# Substitutions in an antibody Fv modelled against an archaeal thioesterase

Target, a thioesterase from Archaea: MLWMTSLDDFNFKVEIPIAWGDMDAFNHVNNTRFFRYFETARIRYFEKVGFIETMEKHSIGPILANISAKFIKPLFYPDIVTVGTRVTSIEPTQFVMEYIIESHSKGIAAIGESKIVVYDYKSSEITTLPDTVRTRIREIDSI

Starting Fv, numbered sequentially along its heavy (H:) and light (L:) chains: VH: QVQLQESGPGLVKPSETLSLTCTVSGFSIENSQNHWVRQAPGKGLEWLGVILNKVVLGYNTPFTSRLTISVDTSKNQFSLKLSSVTAADTAVYYCARYNKKDNLHWGQGTLVTVSS VL: EIVLTQSPDFQSVTPKEKVTITCRASQSVGKKLHWYQQKPDQSPKLLIKHASTLQSGIPSRFSGSGSGTDFTLTINSLEAEDAATYYCQQTRSSSATFGQGTKLEIK

The predicted pose of the binder on its target:
Amino acid sequence: MLWMTSLDDFNFKVEIPIAWGDMDAFNHVNNTRFFRYFETARIRYFEKVGFIETMEKHSIGPILANISAKFIKPLFYPDIVTVGTRVTSIEPTQFVMEYIIESHSKGIAAIGESKIVVYDYKSSEITTLPDTVRTRIREIDSI
Amino acid sequence: QVQLQESGPGLVKPSETLSLTCTVSGFSIENSQNHWVRQAPGKGLEWLGVILNKVVLGYNTPFTSRLTISVDTSKNQFSLKLSSVTAADTAVYYCARYNKKDNLHWGQGTLVTVSS
Amino acid sequence: EIVLTQSPDFQSVTPKEKVTITCRASQSVGKKLHWYQQKPDQSPKLLIKHASTLQSGIPSRFSGSGSGTDFTLTINSLEAEDAATYYCQQTRSSSATFGQGTKLEIK
């Protein structure tokens, strides 16, 4: 959980405009779309640290083992959110990521956490995170 | 200038509910992490729980069945209720507020004694 | 439950000496480890956030280091005003536990 942490503590952030179609019949962004916002930030983070390249070249990539959120405030169209994401712990074959979604108009809308397992898609086995990716993660998130 | 002030009864009988309120001035409690921490006389700090807006982010594990933290945004206050107290709950109770600029502010603390 | 164990529990120190306080976590907390100072009859004060980030208004003689399970608070050239009790706190788990404290006194 994100105690003692704010969006300003995240070195990696993306802006995502809320789409009108993200809203549901209750006239706010459906909670499932918050997980899509997390995913967008996570994938762009993986691009930044070279994990997508590792998947393309060596078939070593991520599996999302679990993800959770606490929903703080509803979101509405029109709005823009900034999503911060970072790795908070790294183990040889897995790591934990945190997320904050902050609305430009409403402040903190959600916080989340996920566990990522490193997987070799050729052998269908859990494997170690490549050193190049691990080094870039440590550099971006100062861990 | 930010100020937090704890208020509530200083004496609570065993088995009753300890109830405290933190009044915040200078800043809104919205979009802030609002904490309760306690310290038994002569002992160390013990974190109790934290609320962000109306969502409790967590309670310390031993307290999950007895502790409720809530907010009243209109009064810029957040509150603690600890049920079924014993003498072990005698402590100085602090409220604290953390915002996104790393601005952690503490109340002065209030002693609550649990005694017959 | 993540338990934080500080060392030492107590230390009597001479001004201008370098002081080192350690905090060991029973399981990894990454960098979610914070250091507090508490002087007698005062509320705690945050010194260092996320293992190594010195907070605004805290003297540069304070520094923090570590990651995972082993963390250190260093006071480089102790001042008399640094006599206090120091606590580490982890915020990796929902319990957000504190260490038992380290009391520093001036000789």
């Amino acid at each position: 959980m994100l105690w003692m942490t704010s969006l300003d503590d995240f070195n990696f952030k993306v802006e995502i405009p809320i789409a009108w179609g993200d809203m549901d019949a209750f006239n706010h962004v459906n909670n499932t779309r918050f997980f899509r916002y997390f995913e967008t930030a996570r994938i762009r983070y993986f691009e930044k640290v070279g994990f997508i390249e590792t998947m393309e070249k060596h078939s070593i990539g991520p599996i999302l083992a679990n993800i959770s959120a606490k929903f703080i405030k509803p979101l509405f169209y029109p709005d823009i959110v900034t999503v911060g994401t970072r790795v908070t712990s790294i183990e040889p074959t897995q790591f934990v990521m945190e997320y904050i979604i902050e609305s430009h108009s409403k402040g903190i809308a959600a916080i989340g956490e996920s566990k990522i397992v490193v997987y070799d898609y050729k052998s269908s086995e859990i494997t170690t995170l490549p050193d190049t990716v691990r080094t870039r993660i440590r550099e971006i998130d100062s861990i | 200038q930010v100020q937090l002030q704890e208020s509530g009864p200083g004496l609570v009988k065993p088995s009753e509910t300890l109830s405290l309120t933190c009044t915040v001035s200078g800043f809104s409690i919205e979009n802030s992490q609002n904490h309760w921490v306690r310290q038994a006389p002569g002992k160390g700090l013990e974190w109790l729980g934290v609320i962000l807006n109306k969502v409790v982010l967590g309670y310390n594990t031993p307290f999950t069945s007895r502790l409720t933290i809530s907010v009243d945004t209109s009064k810029n206050q957040f509150s603690l209720k600890l049920s079924s107290v014993t003498a072990a709950d005698t402590a100085v109770y602090y409220c604290a507020r953390y915002n996104k600029k790393d601005n952690l502010h503490w109340g002065q603390g209030t002693l609550v004694t649990v005694s017959s | 439950e993540i338990v934080l164990t500080q060392s030492p529990d107590f230390q009597s120190v001479t001004p201008k000496e370098k002081v080192t306080i350690t905090c060991r976590a029973s399981q990894s907390v990454g960098k979610k480890l914070h250091w507090y100072q508490q002087k007698p009859d005062q509320s705690p004060k945050l010194l260092i956030k996320h293992a190594s980030t010195l907070q605004s208004g805290i003297p540069s003689r304070f520094s923090g280091s570590g990651s995972g399970t082993d963390f250190t608070l260093t006071i480089n050239s102790l001042e008399a005003e640094d006599a206090a009790t120091y606590y580490c706190q982890q915020t990796r788990s929902s319990s957000a536990t504190f260490g038992q404290g380290t009391k520093l006194e001036i000789k």

All structures and binding effects below were computed, and only experiments could confirm them.

## Round 1

The starting design, the first template, received H:E30W + H:Y98K. H:Glu30 had formed a salt bridge with Lys73 (target residues carry no prefix), while H:Tyr98 lay against Met4 and Thr5 and hydrogen-bonded to the Met4 backbone.

The variant came out far behind in the prediction and was dropped. It could not be placed reliably on the target. Losing the salt bridge or putting a charge beside the nonpolar Met4 could have been responsible.

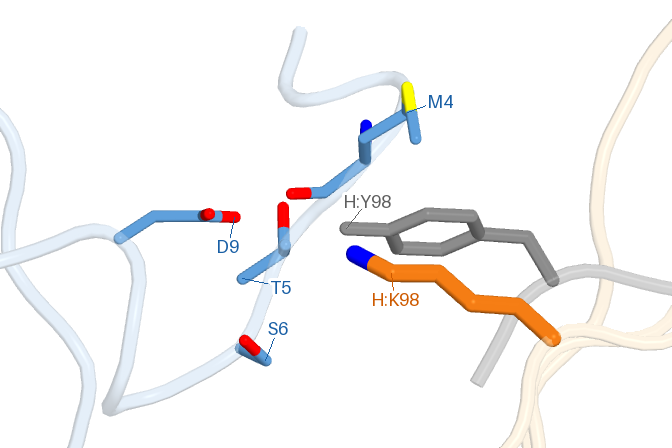
H:Y98K near Met4 and Thr5, with the old side chain gray, the new one orange and target residues blue. Only one of the repeated predictions is pictured each time, with dashes for its possible hydrogen bonds; only those that persist from model to model count as bonds in the text.

## Round 2

Next came H:L57R + H:L104F + L:K49N + L:H50F. H:Leu57 had touched Trp3 and Ile111, and H:Leu104 had touched Met4. L:Lys49 had paired with Asp9, and L:His50 had hydrogen-bonded to Thr5.

The set was predicted to impair binding severely. No dependable complex emerged, although arginine among nonpolar residues and the loss of a charge pair were plausible causes.

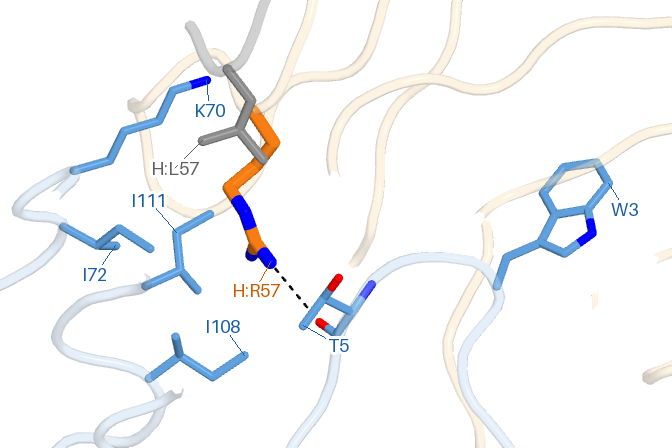
H:L57R with target Trp3, Lys70, Ile72 and Ile111.

## Round 3

This round combined H:N31D + H:L104D + L:K32R + L:A51T. H:Asn31 had hydrogen-bonded to the Ile108 backbone, H:Leu104 had met Met4, and L:Ala51 had lacked a stable partner. L:Lys32 had engaged Glu98, Thr88 and the Met1 backbone, close to the positive Arg86.

Predicted binding was essentially unchanged, and the template stayed. H:Asp31 took over the Lys73 salt bridge from H:Glu30, H:Asp104 left Met4, and L:Arg32 kept both charged neighbours. The H:Leu104 contact seemed dispensable, unless other changes offset its loss.

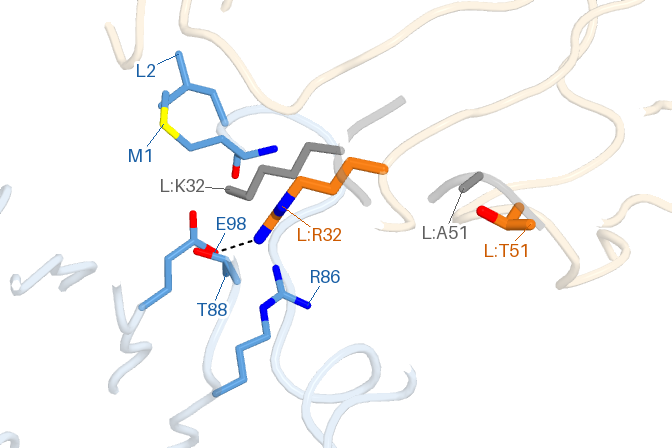
L:K32R + L:A51T with target Arg86, Thr88 and Glu98.

## Round 4

H:L52Y + L:S94M enlarged two residues. H:Leu52 had rested on Ile72 and Ile108, and L:Ser94 on Trp3.

The variant was expected to be a much weaker binder. Its position on the target was uncertain, but either larger side chain might have crowded the interface.

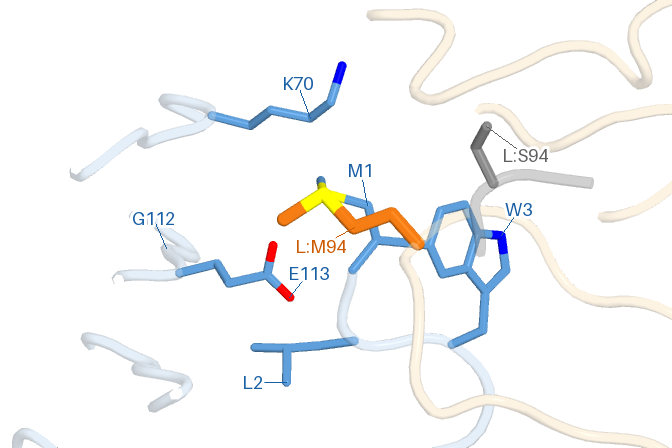
L:S94M, laid onto the template's pose, near target Leu2, Trp3 and Glu113.

## Round 5

H:L52Y was then tested alone, again replacing the leucine against Ile72 and Ile108.

It came out behind in the prediction. Tyrosine reached both isoleucines, but the Fv shifted, breaking the H:Glu30 salt bridge and the bond from H:Asn31 to Ile108. The patch probably suited a compact aliphatic group better than a long ring. The larger drop in round 4 suggested that L:S94M had added harm there.

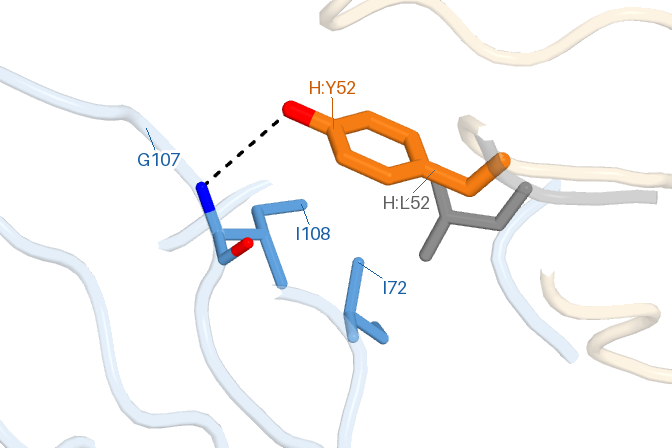
H:L52Y with target Ile72, Gly107 and Ile108.

## Round 6

L:K32F replaced the lysine that had bridged to Glu98, touched Thr88 and bonded to the Met1 backbone while sitting near Arg86.

The substitution was predicted to improve binding and entered the template. Phenylalanine only grazed Asp9 and Arg86, but the Fv settled differently, bringing H:His35 and H:Val37 against Trp3. Relief of repulsion from Arg86, together with this new packing, may have outweighed the lost polar contacts, which included the H:Glu30 salt bridge.

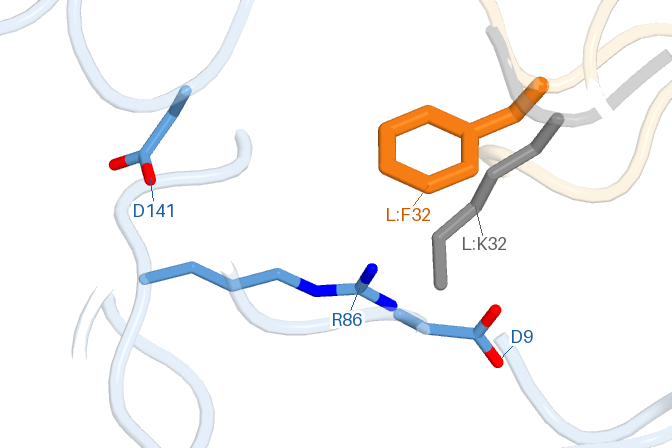
L:K32F near target Asp9, Arg86 and Asp141, with the old binder laid onto the new pose.

## Round 7

The new template received H:V50L + H:L57P + H:Y98H + L:G30Y. H:Val50 had contacted Leu2, while H:Leu57 spanned Leu2, Ile72 and Ile111. H:Tyr98 had lain against Met4, and L:Gly30 had brushed Ser142.

A far weaker binder was expected, and the model gave no trustworthy arrangement. Proline may have distorted the second heavy-chain loop, or histidine may have covered Met4 poorly, but the four effects could not be separated.

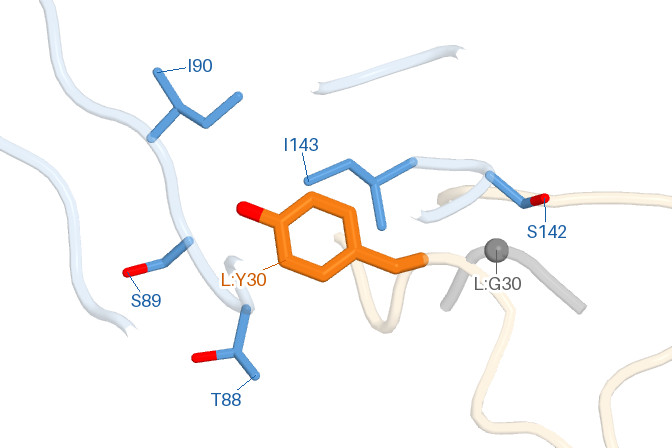
L:G30Y with target Thr88, Ser89 and Ser142.

## Round 8

The substitutions were H:V55E + H:G58S + H:N103G + L:A96P. H:Val55 had leaned on Lys70 and Ile72, and L:Ala96 on Trp3. H:Gly58 had just reached Leu2, and H:Asn103 had made no lasting contact.

The prediction put this variant far behind. Yet H:Glu55 kept its packing and bridged to Lys70, H:Ser58 met Leu2, and L:Pro96 stayed on Trp3. H:Leu57 lost Ile72 and L:Ser93 lost a backbone bond to Met1, but the contacts did not explain so large a drop.

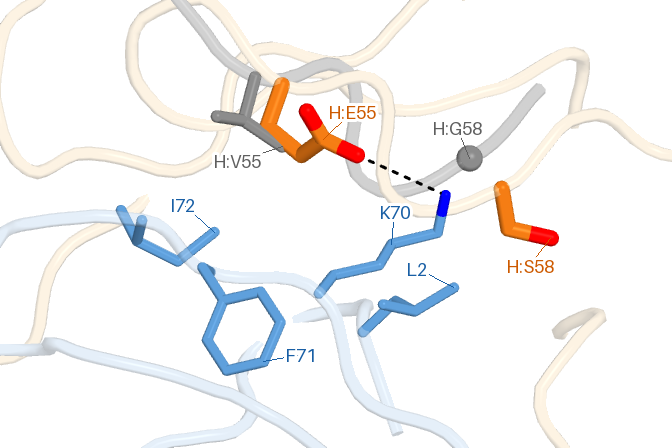
H:V55E + H:G58S with target Leu2, Lys70 and Ile72.

## Round 9

H:Y98V exchanged the ring lying against Met4 for a small, branched side chain.

This single change was predicted to impair binding greatly. Valine only skimmed Trp3, and the Fv moved, separating H:Leu57 from Leu2 and Ile72, and H:Leu104 from Met4. The reach and broad face of tyrosine apparently helped to seat the whole interface.

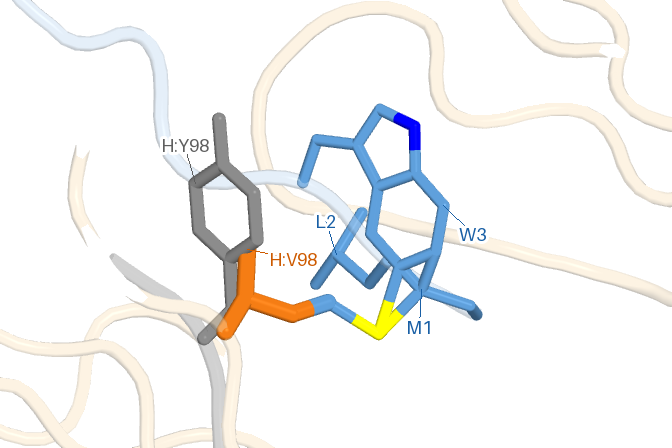
H:Y98V near target Met1, Leu2 and Trp3, with the old binder laid onto the new pose.

## Round 10

H:N31R replaced an asparagine that had hydrogen-bonded to Lys73.

The variant came out about level in the prediction and was not kept. Arginine brought its positive charge close to Lys73, while H:Asn53 gained a bond to the Ile72 backbone. The flexibility of both charged side chains may have softened their repulsion.

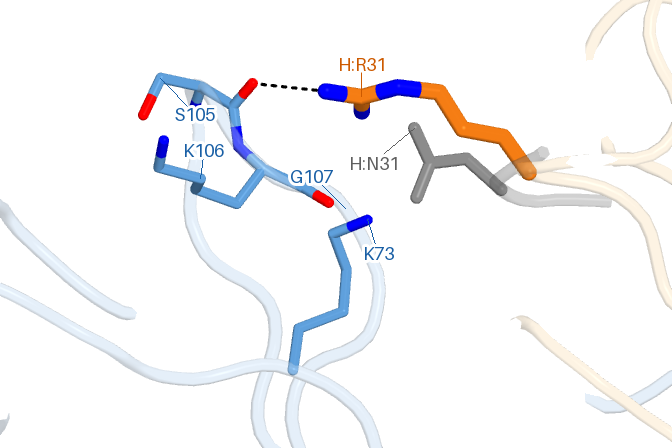
H:N31R with target Lys73 and Lys106.

## Round 11

H:V55D put an acid in place of the valine resting on Lys70 and Ile72.

It was expected to make a much weaker binder, and no reliable complex was obtained. A carboxylate is costly to strip of water, so it probably suited the surface of Ile72 poorly despite the nearby lysine. The same cost may have applied to glutamate in round 8.

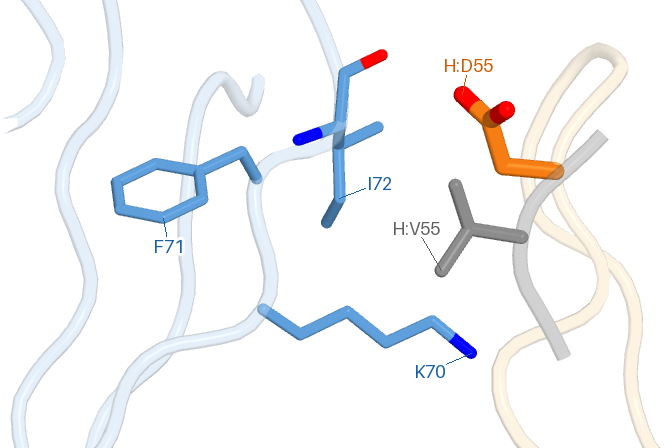
H:V55D with target Lys70, Phe71 and Ile72.

## Round 12

This round introduced H:Q33Y + H:N53D + H:G58S + L:S94R. H:Gln33 had hydrogen-bonded to the backbone of Met4 and Thr5, and H:Asn53 had touched Ile72. Leu2 had been contacted by L:Ser94 and, faintly, by H:Gly58.

The combination came out ahead in the prediction and became the template. H:Tyr33 covered Leu2 and Thr5 and kept the Thr5 backbone bond. H:Asp53 stayed on Ile72 and paired with Lys73, L:Arg94 paired with Glu113, and H:Ser58 remained marginal. Added packing and complementary charges probably helped, though no single substitution could be credited.

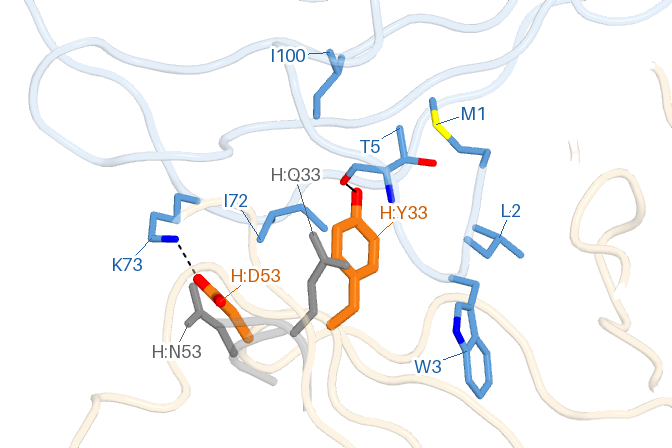
H:Q33Y + H:N53D with target Leu2, Thr5, Ile72 and Lys73.

## Round 13

H:V50I + H:L57V + H:Y98M + H:K100N followed. H:Val50 had grazed Leu2, and H:Leu57 had spanned Leu2, Lys70 and Ile111. H:Tyr98 had contacted Met4, and H:Lys100 had contacted Ser6.

Together they were predicted to impair binding. H:Ile50 reached Trp3, H:Met98 kept Met4, and H:Asn100 bonded to Ser6 and Glu102, but H:Val57 retained only Ile111. Trp3 also lost its hydrogen bonds with H:His35 and L:Tyr36 and its contact with H:Val37. Disturbing that pocket may have cost more than the new contacts returned.

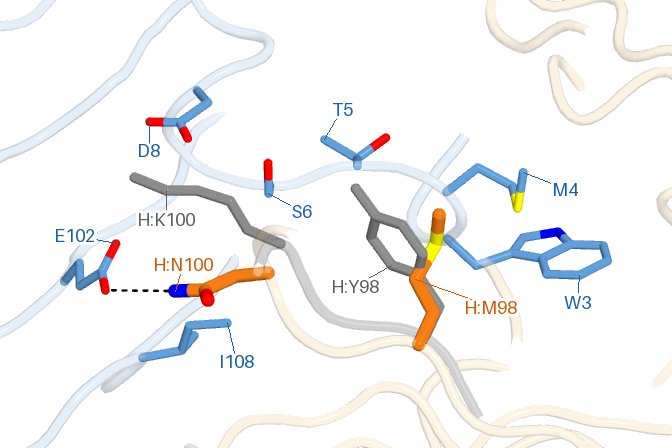
H:Y98M + H:K100N with target Met4, Ser6 and Glu102.

## Round 14

L:G30N added a side chain where glycine had made no persistent contact.

Predicted binding stayed about the same, so the template was retained. Asparagine hydrogen-bonded to the Thr88 backbone, perhaps gaining little because both groups could otherwise bond to water.

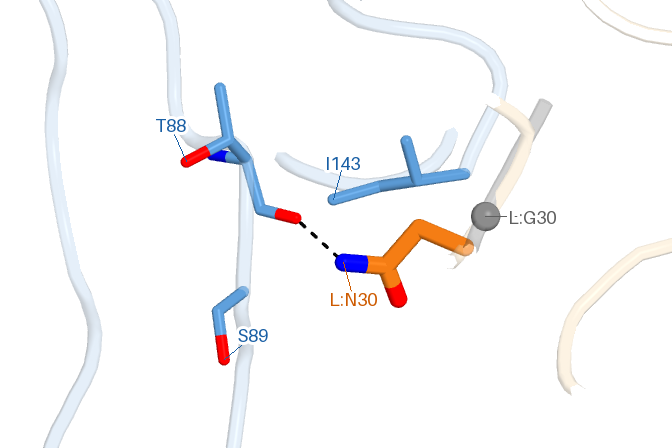
L:G30N with target Thr88, Ser89 and Ile143.

## Round 15

L:G30N + L:A96P changed the same glycine along with an alanine that had only brushed Trp3.

The pair was expected to give a stronger binder and was kept. L:Asn30 again bonded to Thr88, L:Pro96 pressed against Trp3, and L:Lys31 gained a bond to the Asp141 backbone. Comparison with round 14 pointed to proline, at least alongside L:Asn30, and its ring probably filled space beside Trp3. In round 8, the accompanying substitutions or the different template may have hidden any such benefit.

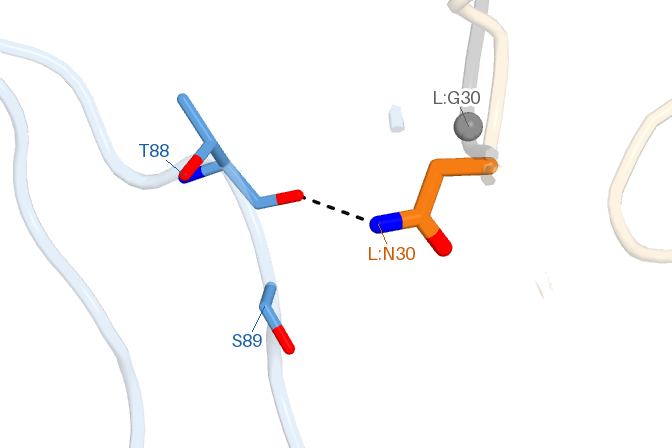
L:G30N with target Thr88 and Ser89.

## The resulting design and its lessons

The best design came from round 15 and finished far ahead of the start in the prediction. It carried H:Q33Y + H:N53D + H:G58S + L:G30N + L:K32F + L:S94R + L:A96P.

Final sequence: VH: QVQLQESGPGLVKPSETLSLTCTVSGFSIENSYNHWVRQAPGKGLEWLGVILDKVVLSYNTPFTSRLTISVDTSKNQFSLKLSSVTAADTAVYYCARYNKKDNLHWGQGTLVTVSS VL: EIVLTQSPDFQSVTPKEKVTITCRASQSVNKFLHWYQQKPDQSPKLLIKHASTLQSGIPSRFSGSGSGTDFTLTINSLEAEDAATYYCQQTRSRSPTFGQGTKLEIK

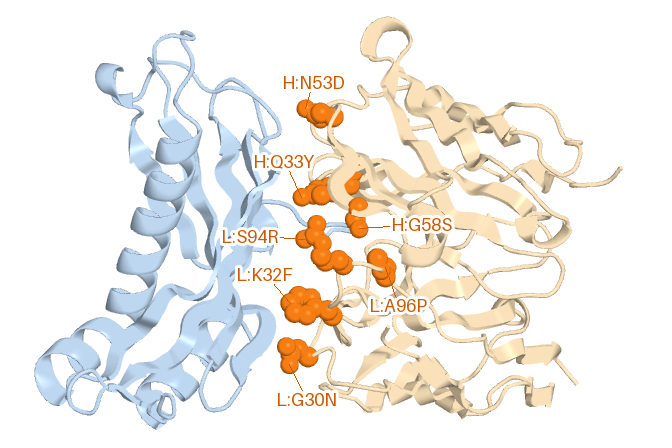
The final complex, with the target pale blue, the binder pale orange and side chains changed from the start as orange spheres.

The predictions favored a binder that enclosed the target's N-terminal segment. In the confidently modelled final complex, Trp3 sat among H:His35, H:Val37, H:Trp47, H:Trp106, L:Gln89, L:Thr91 and L:Pro96, with a hydrogen bond to L:Tyr36. Large aromatic side chains suited H:98, against Met4, and apparently H:33, against Leu2 and Thr5.

On the patch formed by Ile72, Ile108 and Ile111, the predictions favored aliphatic residues at H:52, H:55 and H:57, bordered by an acid at H:53 facing Lys73. Near Arg86, they preferred uncharged phenylalanine to lysine at L:32, while H:31 tolerated either charge.

They disfavored replacing H:Tyr98, putting a bulky ring at H:52 and placing an acid at H:55. An extra hydrogen bond or salt bridge did not by itself ensure better predicted binding, and appeared useful mainly where the nonpolar packing was preserved.